# Designing a minibinder against a Herpetosiphon nuclease

The target was a PD-(D/E)XK nuclease superfamily protein from Herpetosiphon.

Target sequence: MSRNTTSGQILESLVEPVLTKNGYVFSAQPIVGQSISGGKHKLDVLITSIATPTMFIPLSLKWQEVSGSAQEKVPFEVIKLIHLVRNNPQLYPYALIVLGGEGWSSIKEFYLKNSLSTYIVDSHLVKIISLDAFITLANRKQI

Starting binder: MSEAELRRRVEAAVREYLRRKGDPRAFNDLIKAVEAIVEASGDDSLYPYAQLLAMRLVRRFERQ

The two are predicted to dock like this:
Amino acid sequence: MSRNTTSGQILESLVEPVLTKNGYVFSAQPIVGQSISGGKHKLDVLITSIATPTMFIPLSLKWQEVSGSAQEKVPFEVIKLIHLVRNNPQLYPYALIVLGGEGWSSIKEFYLKNSLSTYIVDSHLVKIISLDAFITLANRKQI
Amino acid sequence: MSEAELRRRVEAAVREYLRRKGDPRAFNDLIKAVEAIVEASGDDSLYPYAQLLAMRLVRRFERQ
């Protein structure tokens, strides 16, 4: 199955260079376990944390240049990442979902304000941030 | 694959990674090697275990 080519282009052209420029070591598209549905759980990026030096930060990019289905898939991605992080606390202090592109409705603010925490147990283990916030965190060595 | 054999293969991958420190691709190659080892075992539940083992071995061997 083909993955989202637009997300893959942003990973290679922006996310990965930002990480490299700031001294982060990372792996692209690794398989890290079983998904909730029983298949393989593949991440977009796995980042060696500078803020927590012995640990790793799973990263998922949700990129949408026009309105589409990505905005409805964010809650399930949160659940998948909660499963990964909660079951492996020695490896992962938290996970990141990065939202980017111009195609989001008001639901983008709903996600960025941590509103899923009122609906999903342990959602605090997954931080949903904008692309600009991701770049700022990387530049400050705070991932 | 036995757990002992998985551990030996992960150890070998870690030693190769440490020989290549300074190479910007070495970490990704380590993660992919660990992935291949777990795939060969046929037990996807071992991914977190193998990754944790790899990282503990990196730290132990760097002190030698």

All structures here were modeled, so every effect on binding is a prediction, not a measurement.

## The binder's second and third helices

The first candidate changed aspartate 44 to proline and proline 48 to methionine. Asp44 had touched the target's Gln34 and formed a salt bridge with its Lys40, while Pro48 lay against its Asn88. This variant was predicted to bind less tightly than the parent sequence, here the starting binder. It found no reliable placement, and either change could have been responsible.

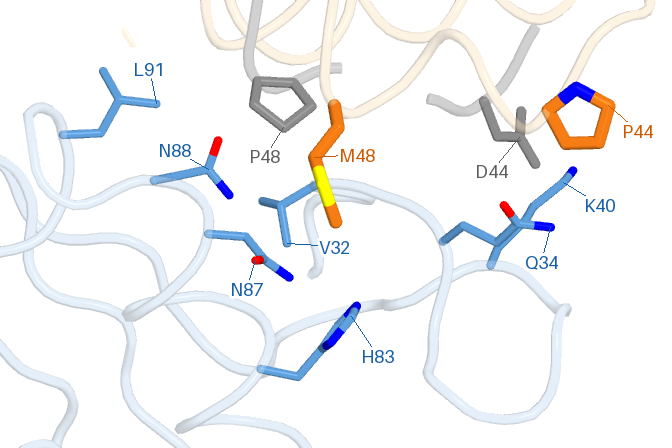
Aspartate 44 to proline and proline 48 to methionine near the target's Gln34, Lys40 and Asn88, with old side chains gray, new ones orange and target residues blue. Here and below, any dashes link polar atoms that lie close in one sampled model; the text goes by what most predictions agree on, which may be fewer bonds.

Next came phenylalanine 27 to isoleucine, with aspartate 44 to leucine. Besides Asp44's salt bridge, this involved a ring nestled against the target's Val25, Phe26, Ser27 and Phe56. The pair appeared to compromise modeled binding. Ile27 reached only Val25, Leu44 touched Lys40 without a charge to pair with it, and two hydrogen bonds to the target's backbone vanished. Any of these losses may have mattered.

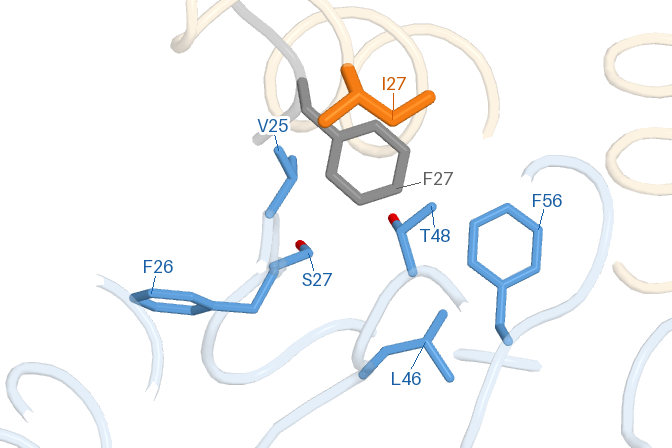
Phenylalanine 27 to isoleucine beside the target's Val25, Phe26, Ser27 and Phe56.

Another candidate changed asparagine 28 to serine and isoleucine 31 to leucine. Both original residues touched the target's Ser27, and Asn28 hydrogen-bonded to it and to the backbone of Ala28. We'd expect weaker binding than the parent's. The pose was uncertain, though the shorter serine might have struggled to make both bonds.

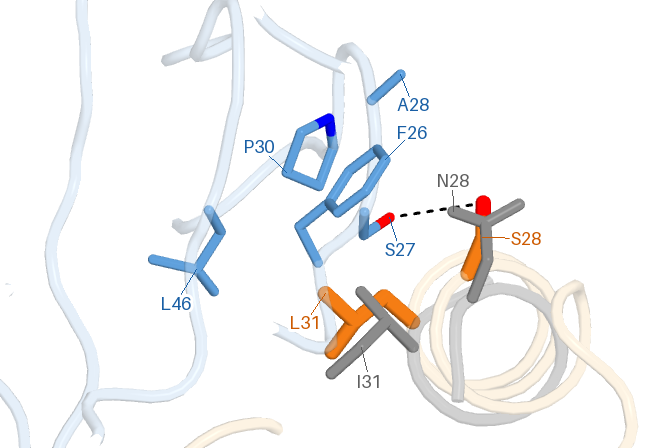
Asparagine 28 to serine and isoleucine 31 to leucine near the target's Ser27 and Ala28.

Glutamate 39 to threonine was paired with proline 48 to alanine. Glu39 had only grazed the target's Ile31 and Lys40, and Pro48 rested on its Asn88. Together, the changes probably left the modeled binder holding less tightly. Both new residues made only glancing contact, and Asp44 lost the target's Gln34, suggesting looser packing.

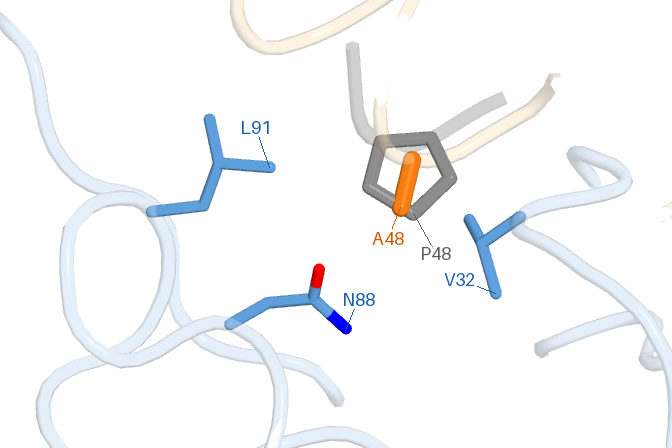
Proline 48 to alanine near the target's Val32, Asn88 and Leu91.

Proline 48 to methionine was then tried alone, again replacing the ring beside the target's Asn88. The variant was predicted to bind less tightly. Met48 brushed the target's Val32, Gly33, His83, Leu84 and Asn88 without settling. Despite gains elsewhere, the binder's Tyr47 lost the target's Val32, so the extra length apparently bought no snug fit.

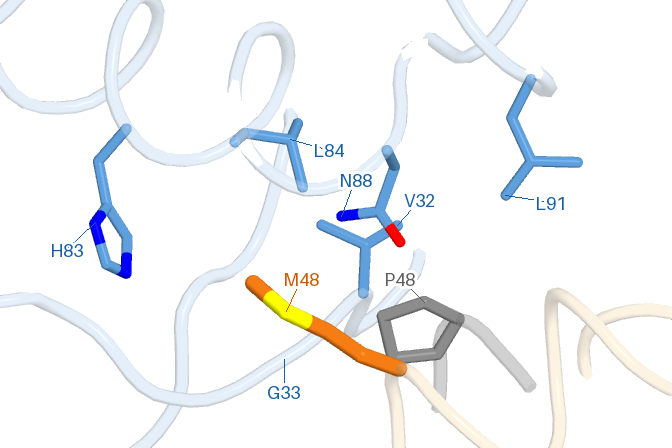
Proline 48 to methionine among the target's Val32, Gly33, His83, Leu84 and Asn88.

## Along the target's strands and loops

Phenylalanine 27 to tyrosine and asparagine 28 to lysine altered both the ring against the target's Val25 and Phe56 and the hydrogen bonds to its Ser27 and Ala28. This appeared to compromise predicted binding severely. No dependable pose emerged. A buried hydroxyl or the loss of asparagine's amide could each have been costly.

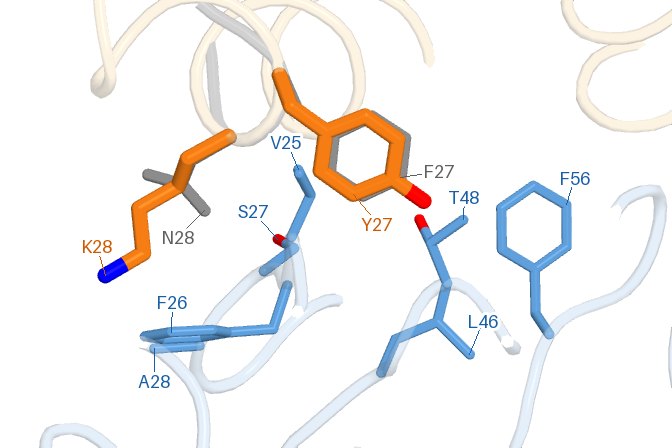
Phenylalanine 27 to tyrosine and asparagine 28 to lysine, overlaid on the parent's pose near the target's Val25, Ser27, Ala28 and Phe56.

The next candidate changed lysine 32 to arginine and glutamine 51 to lysine. Lys32 had hydrogen-bonded to the target's backbone at Ala28 and Gln29, and Gln51 to its Tyr92. Binding was expected to be weaker than the parent's. The model gave no trustworthy pose, but a charge at 51 may have suited the nearby nonpolar surface poorly.

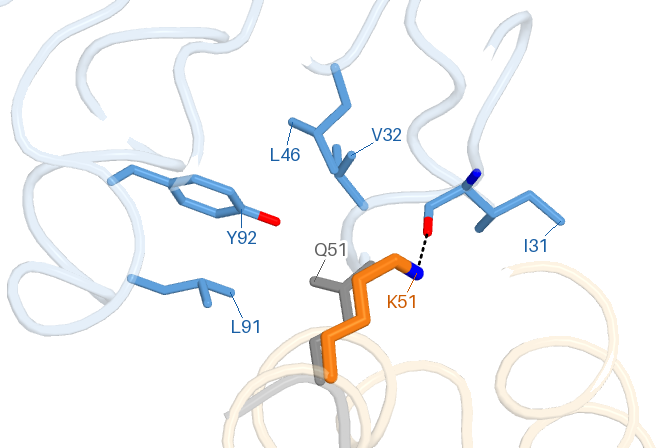
Glutamine 51 to lysine near the target's Leu46, Leu91 and Tyr92.

Glutamate 39 to aspartate came with arginine 59 to lysine. Glu39 had skimmed the target's Ile31 and Lys40, while Arg59 leaned on its Thr54. The modeled binder probably held just as tightly. Asp39 formed a salt bridge with Lys40 and Lys59 mostly withdrew from Thr54, effects that may have been small or offsetting. The parent stayed.

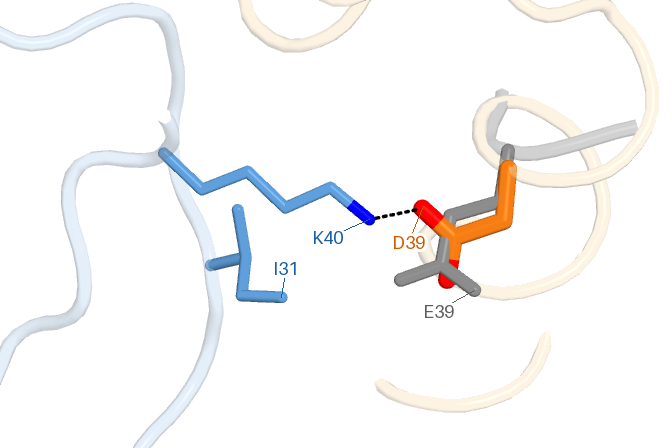
Glutamate 39 to aspartate beside the target's Ile31 and Lys40.

Aspartate 44 to glutamate and glutamine 51 to methionine replaced the polar partners of the target's Lys40 and Tyr92. This variant was predicted to bind less tightly. Glu44 touched Lys40 but made no salt bridge, so keeping the charge did not preserve the pairing. Met51 traded the hydrogen bond for contact with the target's Leu91. Neither change could be blamed alone.

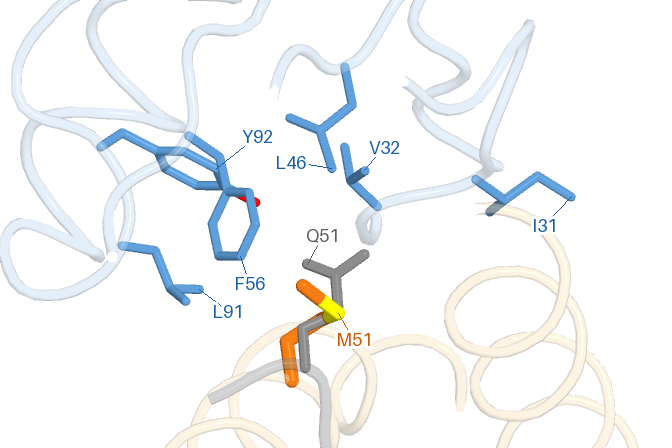
Glutamine 51 to methionine near the target's Phe56, Leu91 and Tyr92.

Glutamine 51 to leucine, on its own, also replaced the hydrogen-bond partner of the target's Tyr92. It appeared to boost predicted binding greatly, and this candidate became the parent sequence. Leu51 settled against the target's Leu91. A compact, branched hydrocarbon likely suited this greasy patch better than an amide, which must shed water to be buried.

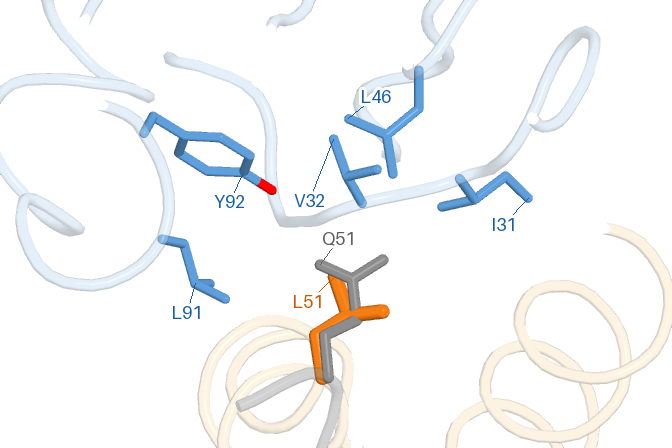
Glutamine 51 to leucine near the target's Leu46, Leu91 and Tyr92.

## Around the target's Phe56 and Gln90

Phenylalanine 27 to arginine was combined with arginine 56 to asparagine. Phe27 had covered the target's patch around Val25 and Phe56, and the binder's Arg56 had hydrogen-bonded to the target's Gln90. We'd expect far weaker binding than the parent's. Arg27 instead bonded to the target's backbone at Pro53, Asn56 scarcely reached Gln90, and the binder's Asn28 lost its hydrogen bonds. New contacts elsewhere suggested a shifted pose, perhaps because a charge could not replace the ring.

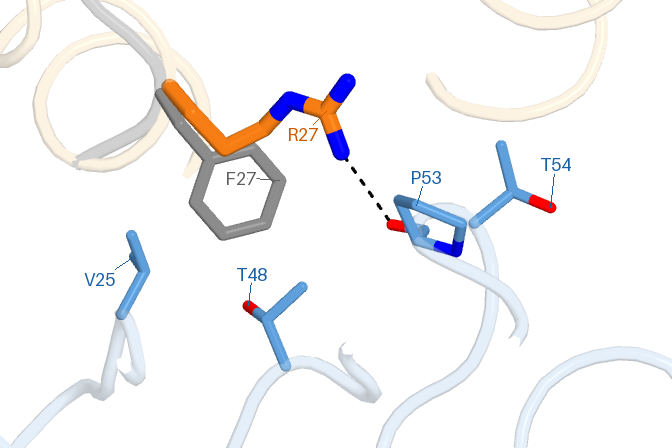
Phenylalanine 27 to arginine near the target's Val25, Pro53 and Thr54, with the old binder overlaid on the new pose.

Valine 34 to leucine accompanied leucine 52 to lysine. Val34 had no lasting contact with the target, whereas Leu52 lay against its Gln90 and Leu91. The pair probably left the modeled binder holding more tightly, and both changes entered the parent sequence. Lys52 kept those contacts and added packing and a hydrogen bond with the target's Asn88, although the binder's Pro48 lost Asn88 and its Arg56 lost Gln90. Lysine's long stem and polar tip plausibly suited this mixed surface, but Leu34, still away from the target, may have helped indirectly.

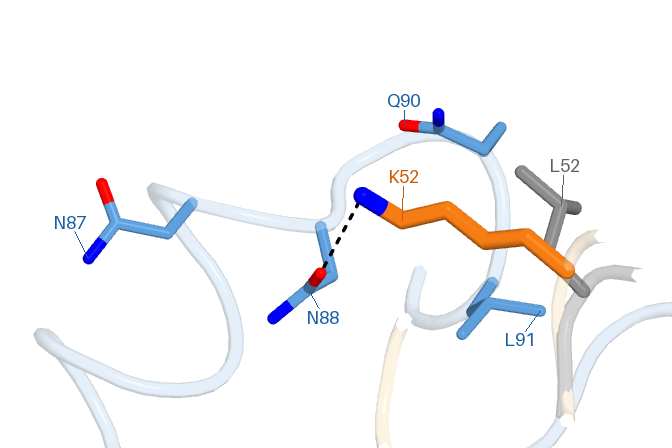
Leucine 52 to lysine beside the target's Asn88, Gln90 and Leu91.

## The target's Lys40, Thr54 and nearby patches

Glutamate 39 to aspartate returned, with proline 48 to glutamate. In the current parent, Glu39 formed a salt bridge with the target's Lys40 and Pro48 touched its Gly33. The variant was predicted to bind about as tightly and was not kept. Asp39 and Glu48 preserved those contacts, and Glu48 hydrogen-bonded to the target's Asn88. Losses, including Asp44's salt bridge, may have canceled the gains.

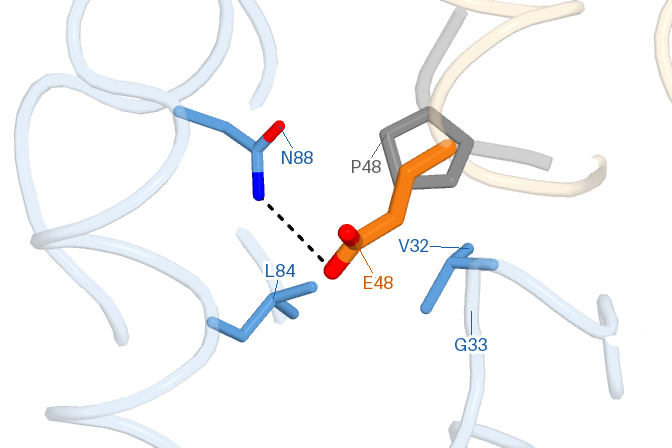
Proline 48 to glutamate near the target's Gly33 and Asn88.

Arginine 59 to glutamate reversed the charge of a residue that touched and hydrogen-bonded to the target's Thr54. The change appeared neutral for predicted binding, and the parent stood. Glu59 made the same contacts, presumably because threonine's hydroxyl can partner either charge.

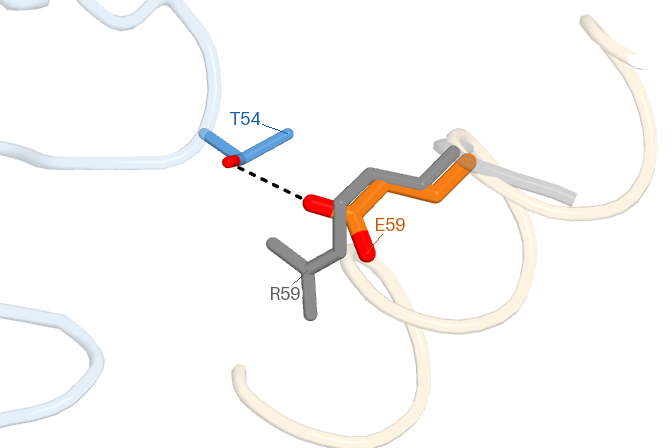
Arginine 59 to glutamate beside the target's Thr54.

Another candidate changed glutamate 39 to tyrosine and leucine 51 to phenylalanine. Glu39 had paired with the target's Lys40, and Leu51 sat against its Phe56 and Leu91. Binding was expected to be far weaker than the parent's. No credible pose remained, leaving crowding at 51 and a lost charge at 39 as possible causes.

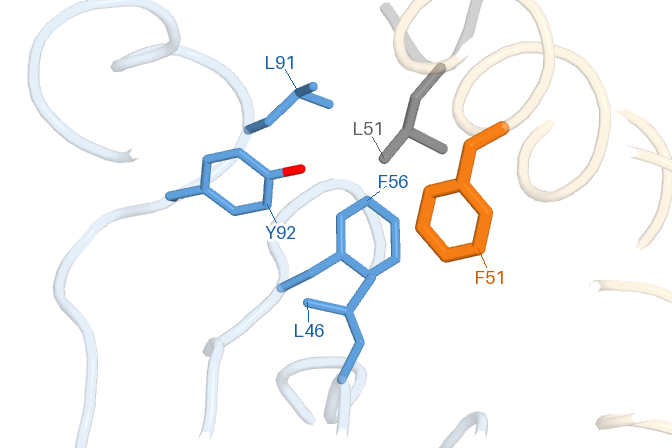
Leucine 51 to phenylalanine among the target's Leu46, Phe56, Leu91 and Tyr92.

Phenylalanine 27 to alanine, alone, removed the ring from the target's Val25, Phe26, Ser27 and Phe56. This probably left the modeled binder holding far less tightly. It could not be placed reliably, suggesting that the ring was an anchor a methyl group could not replace.

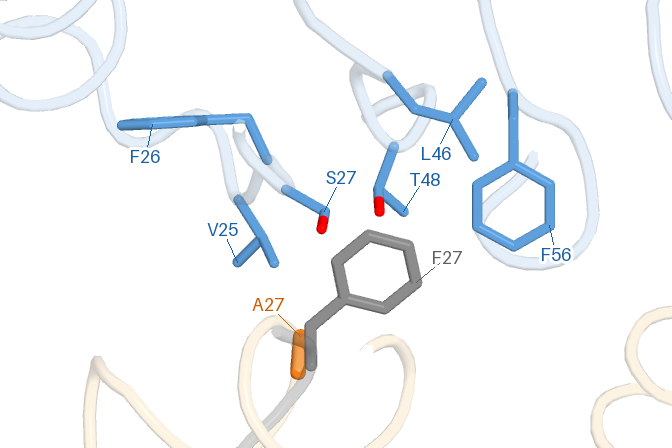
Phenylalanine 27 to alanine beside the target's Val25, Phe26, Ser27 and Phe56.

## The whole interface

The best design carried valine 34 to leucine, glutamine 51 to leucine and leucine 52 to lysine. It had a confidently modeled interface and was predicted to bind far better than the start.

Final binder: MSEAELRRRVEAAVREYLRRKGDPRAFNDLIKALEAIVEASGDDSLYPYALKLAMRLVRRFERQ

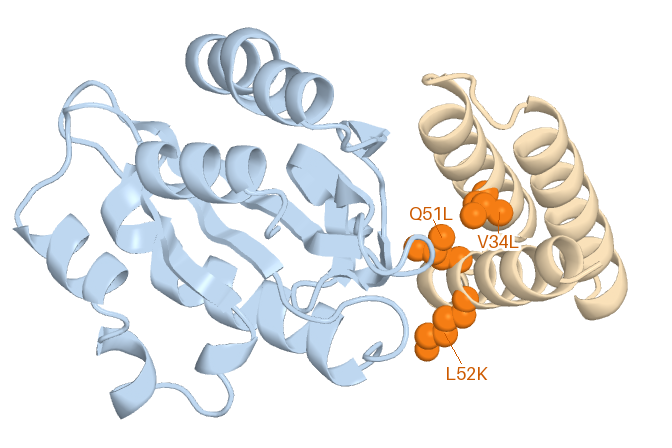
The final complex, with the target pale blue, the binder pale orange and side chains that differ from the start as orange spheres.

The predictions favored two nonpolar anchors on the binder: phenylalanine at 27, against the target's Val25 and Phe56, and leucine at 51, against its Phe56 and Leu91. Lysine at 52, tested only alongside Leu34, appeared to suit the target's Asn88 and Gln90.

They also favored keeping the binder's Asn28 and Lys32 for hydrogen bonds to the target's backbone, Ile31 against its Ser27, and Asp44 plus an acid at 39 facing its Lys40, though these positions were changed only in pairs. The binder's Tyr47 and Met55 supplied further packing but were never varied, and position 59 tolerated either charge.

The clearest things to avoid were losing the ring at 27 and placing methionine at 48. Every candidate that replaced Phe27 or Asp44 fared worse in the models, as did the paired changes that put lysine, methionine or phenylalanine at 51.